# An antibody Fv against a helix-turn-helix regulator

Our target was a helix-turn-helix transcriptional regulator from Micrococcales, possibly just one domain of it.

Target sequence: MTTSISISRPTLNSIAERLAAIERDISSTRVPVLDSLLTPPALAGQLDVTERTLSEWRITGRGPAFIRLGKTVRYRSAAVEAWLLSQEHRSTSEEVRY

Starting Fv: VH: QVQLQESGAELVRPGASVKLSCKASGYSITDSSMNWVKQRPGQGLEWIGNIYPEIDKTNYNQKFKDKATLTVDKSSNTAYIQLSSPTSEDSAVYYCTRFYDDQDYWGQGTTLTVSA VL: DIQLTQSPALMSASPGEKVTMTCSASSSISSVYWYQQKPRSSPKPWIYLTSRLASGVPARFSGSGSGTSYSLTISSMEAEDAATYYCQQSDGSTETFGGGTKLELK

Folding the sequences together gives this model.
């Protein structure tokens, strides 16, 4: 627990406001903890591609956004989801654009 | 530094199951898939399969799916290949390899000899 | 799965000659990886993503291609280039190696 939440003297009308402030603080914090991160092999397995395909995408800039932590790579679940949404097509005719 | 250290040379009789190992150092084996490659004397490279450690998923070259079983022990940071019912055609060097970005890491190879 | 065919299986070149070898895929692939292997040694990464040289690879090497047709070229053969060269592809969930091209010094 890195944050000290002050709870010394809540009033009745402030409980809902403090809950809303806590919700805003949580939603405004930076990238969530490690349980929202995927390793390259985990993502490759879920997408049914080789890990080398993911590596090619990282080098060419085609795949999901990634985080480099020293010598390791991680993917945020939200970045993978955003990238998957950008890859959706309703028909093969839609793919033939530019 | 990343290193893949394979087990020593093996001499087995036909039919005696054998298990070869590949110990990774310099990274956690869960950070990358592990691949196995076979090379018979004077012949080319054949991909046997890979294993994705965290999700217990393996992919095999169809030629090897009834011959090889790939496993990982995360606690010892070691990958394994088990060969069932070896024949003289299984005599080869077996490499473990990690394909990563613009670099590959290869073990030194384990020579397996299946003597009739 | 995708098959890779390397041509020629065996070739010779004198020092200074231009060398070109090919890797053909049974269906379109995204890129090719090349390895150099000398006798009694593990394969060494040589070219990745079709055209990018691995660390320490001399500038006389180049790679090119797209779709089903790829090549490795040595602009001017040197004695140390005698080796066997393998191509590899990684599309889908499996990996495939070509049969190799053995390059000998003439």
């Amino acid at each position: 627990m890195t944050t000290s939440i002050s709870i010394s003297r809540p009033t009745l009308n402030s409980i809902a406001e403090r809950l809303a402030a806590i919700e805003r603080d949580i939603s405004s914090t930076r990238v969530p903890v490690l349980d929202s991160l995927l390793t390259p092999p985990a993502l490759a397995g879920q997408l049914d591609v080789t890990e080398r395909t993911l590596s090619e995408w990282r080098i060419t800039g085609r795949g999901p956004a990634f985080i480099r932590l020293g010598k390791t790579v991680r993917y945020r679940s939200a970045a993978v989801e955003a990238w998957l949404l950008s890859q959706e097509h309703r028909s093969t005719s839609e793919e033939v654009r530019y | 530094q990343v290193q893949l250290q394979e087990s020593g040379a093996e001499l087995v009789r036909p039919g005696a199951s054998v298990k070869l190992s590949c110990k990774a150092s310099g990274y956690s084996i869960t950070d990358s898939s592990m691949n196995w490659v076979k090379q018979r004397p004077g012949q080319g490279l054949e991909w046997i399969g890979n294993i994705y450690p965290e999700i217990d998923k393996t992919n095999y070259n169809q030629k090897f799916k009834d011959k090889a079983t790939l496993t990982v022990d995360k606690s010892s940071n070691t990958a394994y290949i088990q060969l069932s019912s070896p024949t003289s055609e299984d005599s080869a060097v077996y490499y473990c390899t990690r394909f990563y970005d613009d670099q590959d890491y290869w073990g030194q190879g384990t020579t397996l000899t299946v003597s009739a | 799965d995708i098959q890779l065919t390397q041509s020629p299986a065996l070739m010779s070149a004198s020092p200074g000659e231009k060398v070109t070898m090919t890797c053909s895929a049974s269906s379109s692939i995204s890129s090719v990886y090349w390895y150099q292997q000398k006798p009694r040694s593990s394969p060494k990464p040589w070219i990745y993503l079709t055209s990018r040289l691995a660390s320490g690879v001399p500038a006389r090497f180049s790679g090119s291609g797209s779709g089903t047709s790829y090549s490795l070229t040595i602009s001017s053969m040197e004695a140390e280039d005698a080796a066997t060269y393998y191509c590899q592809q990684s599309d889908g969930s499996t990996e495939t190696f070509g049969g190799g091209t053995k390059l000998e010094l003439k």

Binder residues carry HC for heavy chain or LC for light chain, numbered sequentially along each; residues without a prefix belong to the target. Every structure and outcome here came from a prediction model, and none was measured at the bench.

Let's get our bearings. The Fv began over a charged helix bearing E51, R52, S55 and E56. On one side, CDR-H2 covered a second helix around P41 and G45, while CDR-L3 met the connecting loop at D48 and T50. On the other, CDR-H3 reached toward R58, R68 and K71. A script chose the mutations, and each trial was compared with the baseline, the best design up to that point.

## The rim and the central helix

Trial 1 applied HC E54L and LC S31D, and binding was presumably reduced. HC E54 had only grazed T39, and LC S31 had hydrogen-bonded to E56. An aspartate beside that glutamate might be repelled, but the variant could not be placed reliably on the target, so this remained a guess. The baseline stood.

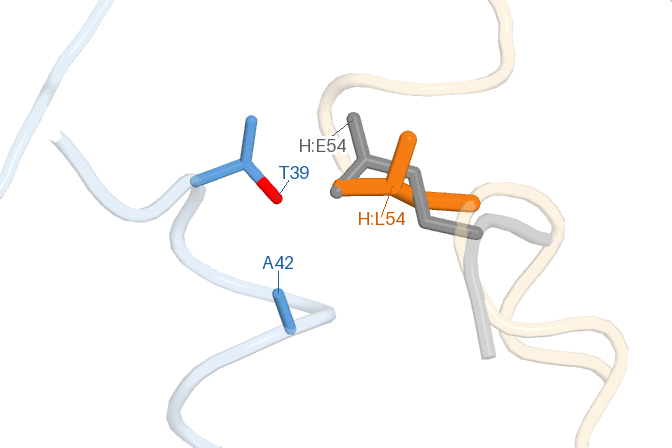
HC E54L near T39 and A42, with the variant laid onto the earlier pose; old side chains are gray, new ones orange and target residues blue. The close-ups each come from a single predicted structure, whose polar contacts are dashed; some don't hold up in repeat predictions, and the text doesn't count them.

Trial 2 brought HC S33T and HC D104E, and the predicted consequence was strengthened binding. The threonine kept the serine's hydrogen bonds to E51, and the glutamate kept the salt bridge to R52. Around them, LC E95 gained a salt bridge to R52, HC F99 packed against S55, and HC Y100 bonded to the V73 backbone, while HC D101 lost a bond to S55. Slightly larger side chains with the same chemistry may have improved the fit. This pair became the baseline.

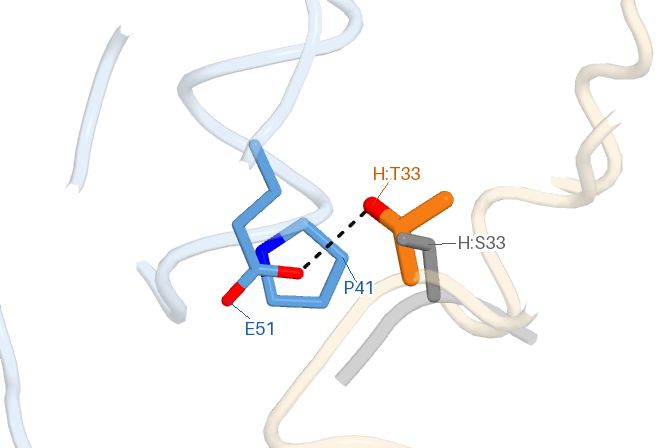
HC S33T, with P41 and E51.

In trial 3, the binder with HC S32R and LC G92R was expected to bind about as avidly as the baseline. HC R32 turned a marginal contact into a salt bridge with E51. LC R92 kept the glycine's backbone bond to T50 and added backbone bonding to T53. However, LC S90 lost its packing on T50 and HC Y100 let go of V73. Gains and losses may have cancelled, and neither mutation was kept.

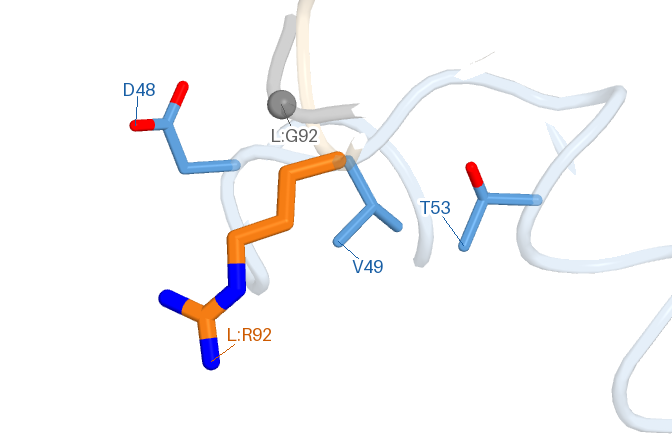
LC G92R, with D48, V49 and T53.

With HC D31N and HC D102E applied in trial 4, binding was presumably maintained. The salt bridge from HC D31 to R74 became a neutral hydrogen bond, and the longer HC E102 packed on I59, which the aspartate had only brushed. The charge pair with R74 therefore looked dispensable, and the baseline stayed.

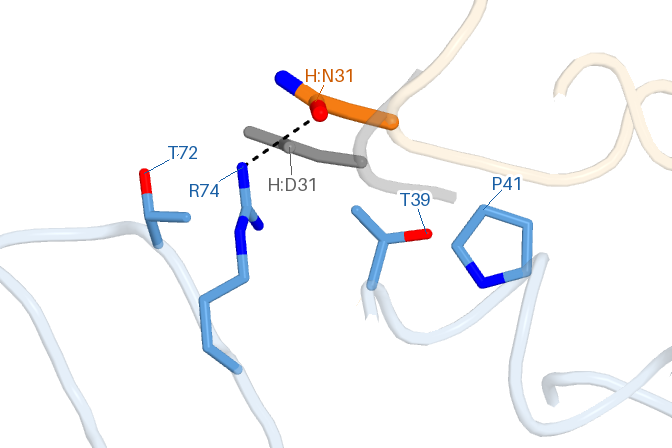
HC D31N, with T39, P41, T72 and R74.

## The P41 patch

Trial 5 combined HC D31Y with HC Y52I, and the modelled consequence was stronger binding. HC Y31 gave up the R74 salt bridge and merely skimmed P41. HC Y52 had covered P41, A44 and G45 and bonded to the V49 backbone; the isoleucine packed on P41 alone. Some hydrogen bonds to E51, T53 and E56 also disappeared. A compact hydrophobic group might suit the proline ring, but the contacts did not explain the gain. Both mutations were carried forward.

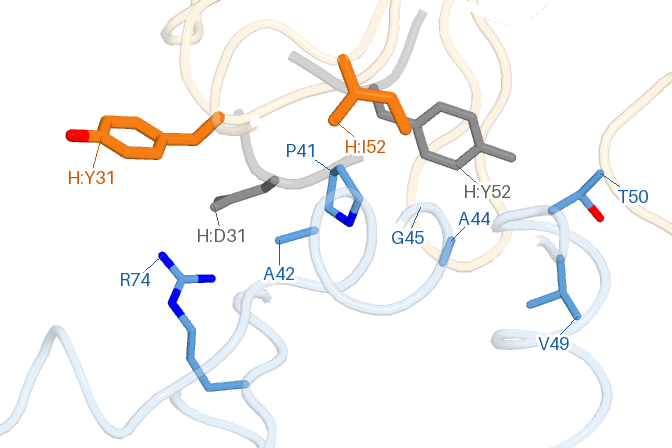
HC Y52I and HC D31Y, with P41, A44, G45, V49 and R74.

## Around S55, E56 and the D48 loop

In trial 6, the binder with HC Y100S and LC S31R was predicted to bind as avidly as the baseline. The arginine reached where the serine now scarcely did, forming a salt bridge with E56 and a hydrogen bond to T53. Meanwhile, HC S100 lost the tyrosine's hold on the V73 backbone, and HC D101 lost its salt bridges to R58 and R68. This looked like a trade between chains, and it was not adopted.

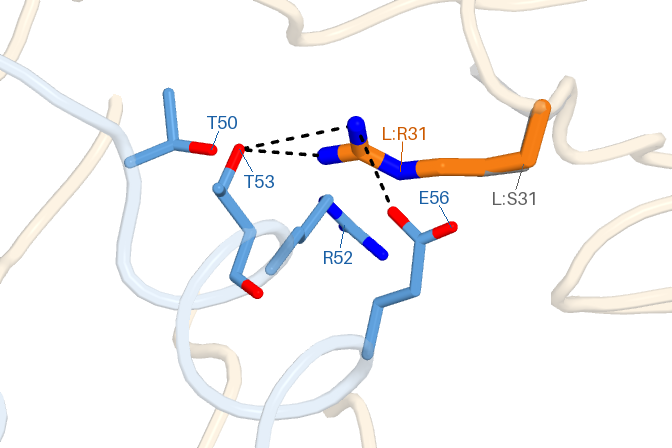
LC S31R, with T50, R52, T53 and E56.

With HC F99M and LC Y33F applied in trial 7, binding was presumably reduced. LC F33 still packed on R52, as the tyrosine had. HC M99 still met E51 and R52, but missed S55, and neighboring CDR-H3 contacts shifted. A flexible methionine may cover this helix less well than a flat ring, although the lost light-chain hydroxyl could also have mattered. The baseline held.

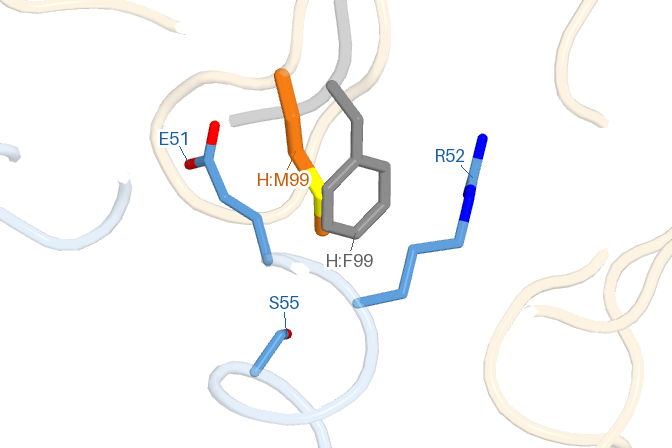
HC F99M, with E51, R52 and S55.

Trial 8 introduced LC Q88D and LC S93H, with preserved binding as the computed consequence. LC D88 upgraded a hydrogen bond with R52 to a salt bridge. LC H93 kept the serine's contacts with D48 and added packing on V49, while HC D102 took over R58 from HC D101. R52 already had acidic partners, so perhaps another added little. Neither mutation was retained.

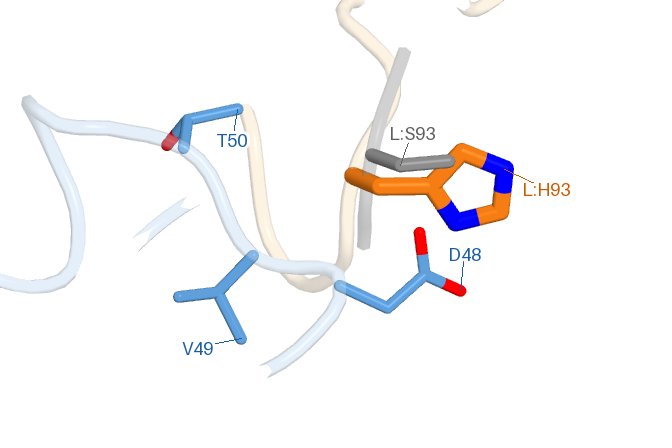
LC S93H, with D48, V49 and T50.

## The two helical faces

In trial 9, the binder with HC Y31F and HC I52L was expected to bind far less avidly than the baseline. Yet the leucine packed on P41 just as the isoleucine had, and the phenylalanine stayed at the margin, near T39 and P41. The contacts offered no explanation. The missing hydroxyl or the shifted branch point may have mattered, and both mutations were dropped.

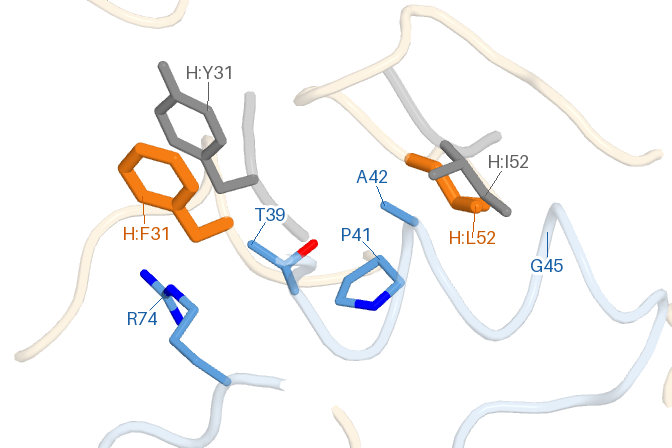
HC I52L and HC Y31F, with T39, P41, A42, G45 and R74.

Trial 10 applied LC L49K alone, and binding was presumably weakened. The leucine had packed on E56; the lysine also packed on S55 and I59 and hydrogen-bonded to S55. But it formed no salt bridge with E56, and CDR-H3 lost bonds to V73 and between HC D101 and S55. Crowding in an unpaired charge may have cost more than the new contacts returned. Leucine stayed.

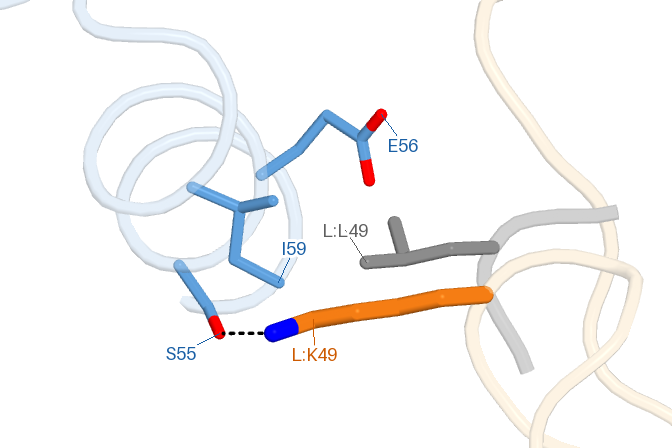
LC L49K, with S55, E56 and I59.

Trial 11 paired HC I52Y with LC E95L, and the predicted consequence was greatly weakened binding. The baseline residues had packed on P41 and formed a salt bridge with R52, respectively; the variant had no dependable pose. Earlier designs had docked with HC Y52, so suspicion fell on removing the acid beside R52, though this was not isolated. The baseline was unchanged.

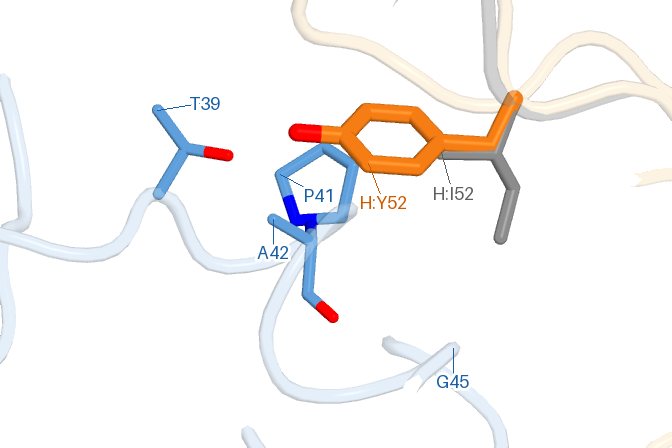
HC I52Y near T39, P41, A42 and G45, with the variant laid onto the earlier pose.

## CDR-L3, CDR-H3 and their neighbors

In trial 12, the binder with HC Q103D and LC S90Y was predicted to bind more avidly than the baseline. HC position 103 made no lasting target contact either way. LC Y90 gave up the serine's side-chain bond to T50 but kept the backbone bond, extended its packing from T50 and R52 to T53, and hydrogen-bonded to E56. A ring tipped with a hydroxyl plausibly suited this stretch, although the two mutations shared the credit. They became the new baseline.

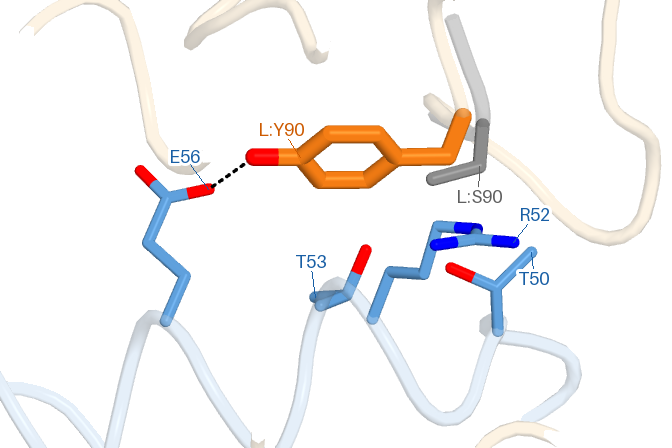
LC S90Y, with T50, R52, T53 and E56.

With HC Y100E and LC S30R applied in trial 13, binding was presumably much reduced. LC R30 replaced a hydrogen bond to E56 with a salt bridge and also bonded to T53. HC E100, however, lost the tyrosine's contacts with P40 and V73 and hardly engaged R68 or K71. CDR-H2 also lost contacts with A42 and G45. Serine at HC 100 had been tolerated in trial 6, so the new charges, or a shifted pose, seemed likelier causes than the missing ring alone. The pair was discarded.

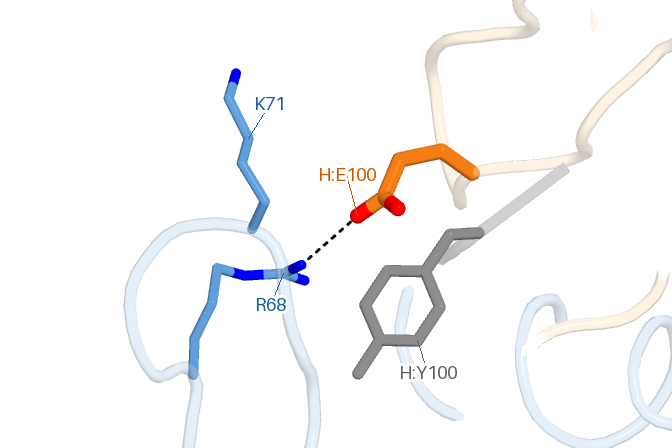
HC Y100E near R68 and K71, with the old binder laid onto the new pose.

Trial 14 made HC D101L and LC S31A, and the expected consequence was preserved binding. The leucine exchanged salt bridges with R58 and R68, and a backbone bond to S55, for packing on T72 and V73. LC position 31 remained barely in touch with E56. Hydrophobic contact apparently could stand in for these charge pairs, but the baseline stayed.

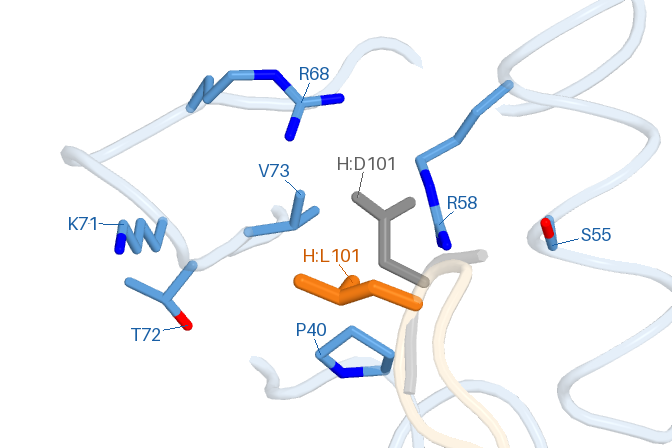
HC D101L, with S55, R58, R68, T72 and V73.

In trial 15, the binder with LC S31A and LC Y90N was predicted to bind less avidly than the baseline. The alanine again only grazed E56. The asparagine hydrogen-bonded to T50 and T53, but lost the tyrosine's packing on T53 and its reach to E56. Since LC S31A had just been tolerated, the shorter side chain at LC 90 was the likelier cause. Neither mutation was kept.

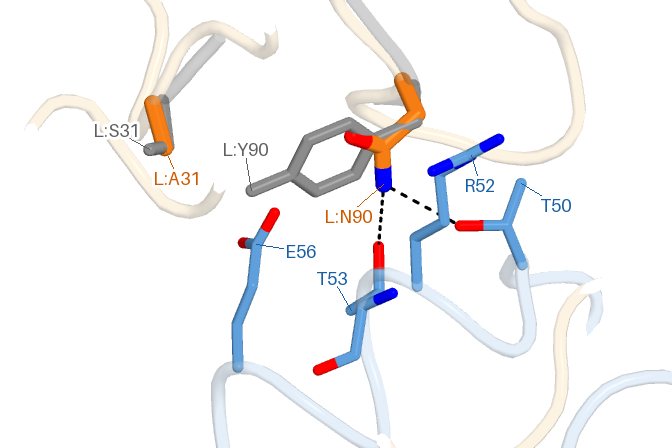
LC Y90N and LC S31A, with T50, R52, T53 and E56.

With HC N59V and HC F99L applied in trial 16, binding was presumably far weaker. The valine lost only a faint contact with D48. The leucine, like methionine before it, packed on E51 and R52 but missed S55, and contacts elsewhere with P40, S55 and E56 fell away. Both replacements thus suggested a need for the ring, though neither was tested alone. The baseline stood.

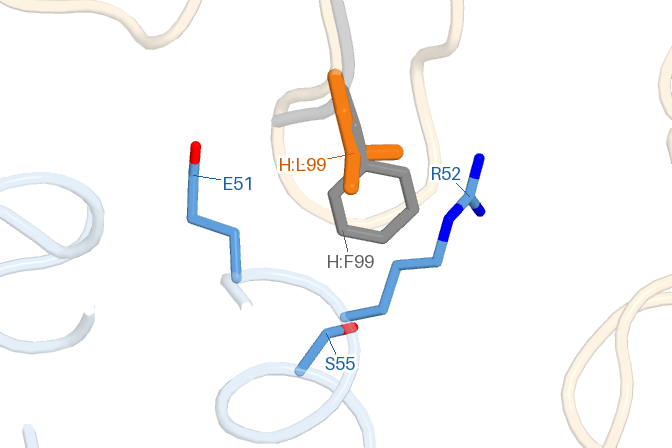
HC F99L, with E51, R52 and S55.

Trial 17 made the single mutation LC D91Y, and the predicted consequence was strengthened binding. Neither side chain touched the target steadily. Elsewhere, HC Y100 bonded to the K71 backbone and LC R52 packed on I59, while contacts with P40 and S55 were lost. In the starting design, LC D91 had sat close to E56, so relief of charge repulsion was one possible, indirect explanation. The mutation was kept.

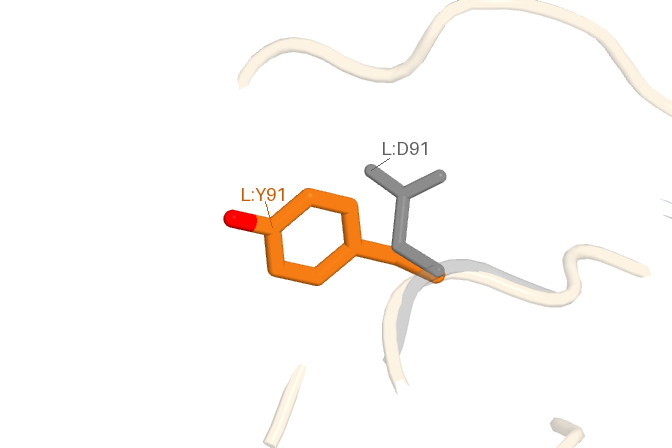
LC D91Y, with no target residue near enough to be drawn.

## What this target wants

The best design came from trial 17 and carried HC D31Y, S33T, Y52I, Q103D and D104E, with LC S90Y and D91Y. It was predicted to bind far better than the start, with moderate confidence in the modelled interface.

Final Fv: VH: QVQLQESGAELVRPGASVKLSCKASGYSITYSTMNWVKQRPGQGLEWIGNIIPEIDKTNYNQKFKDKATLTVDKSSNTAYIQLSSPTSEDSAVYYCTRFYDDDEYWGQGTTLTVSA VL: DIQLTQSPALMSASPGEKVTMTCSASSSISSVYWYQQKPRSSPKPWIYLTSRLASGVPARFSGSGSGTSYSLTISSMEAEDAATYYCQQYYGSTETFGGGTKLELK

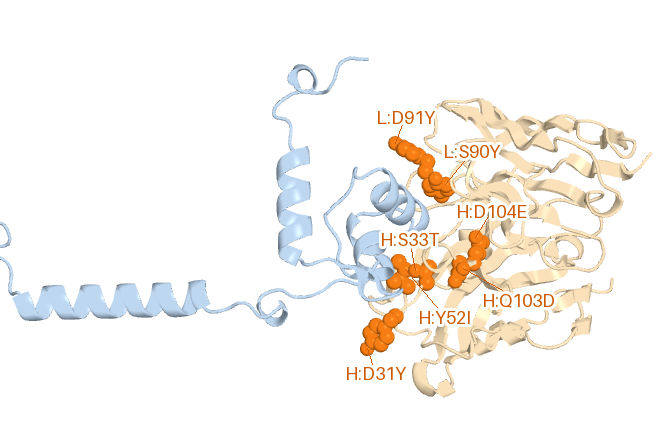
The final complex, with the target pale blue, the binder pale orange and side chains that differ from the start as orange spheres.

So what did the predictions favor? Above all, they favored enclosing the target's R52, with glutamates at HC 104 and LC 95 and aromatic rings at HC 99, LC 33 and LC 90. Phenylalanine at HC 99 spanned E51 to S55, and tyrosine at LC 90 spanned T50 to E56. E51 took a small hydroxyl partner at HC 33, and the E56–I59 surface preferred leucine to lysine at LC 49.

On the other helix, the favored combination was isoleucine at HC 52 against P41, with tyrosine at HC 31. HC I55 covered A42 and G45, and HC K57 paired with D48, though neither was varied.

The predictions argued against aliphatic replacements for HC F99, shortening LC Y90, stripping an acid from R52 and, tentatively, placing acids near E56. Salt bridges to R58, R68 and R74 appeared replaceable, and adding new ones with arginine never brought a predicted gain. Most of these preferences came from paired mutations, and all remain hypotheses until binding is measured.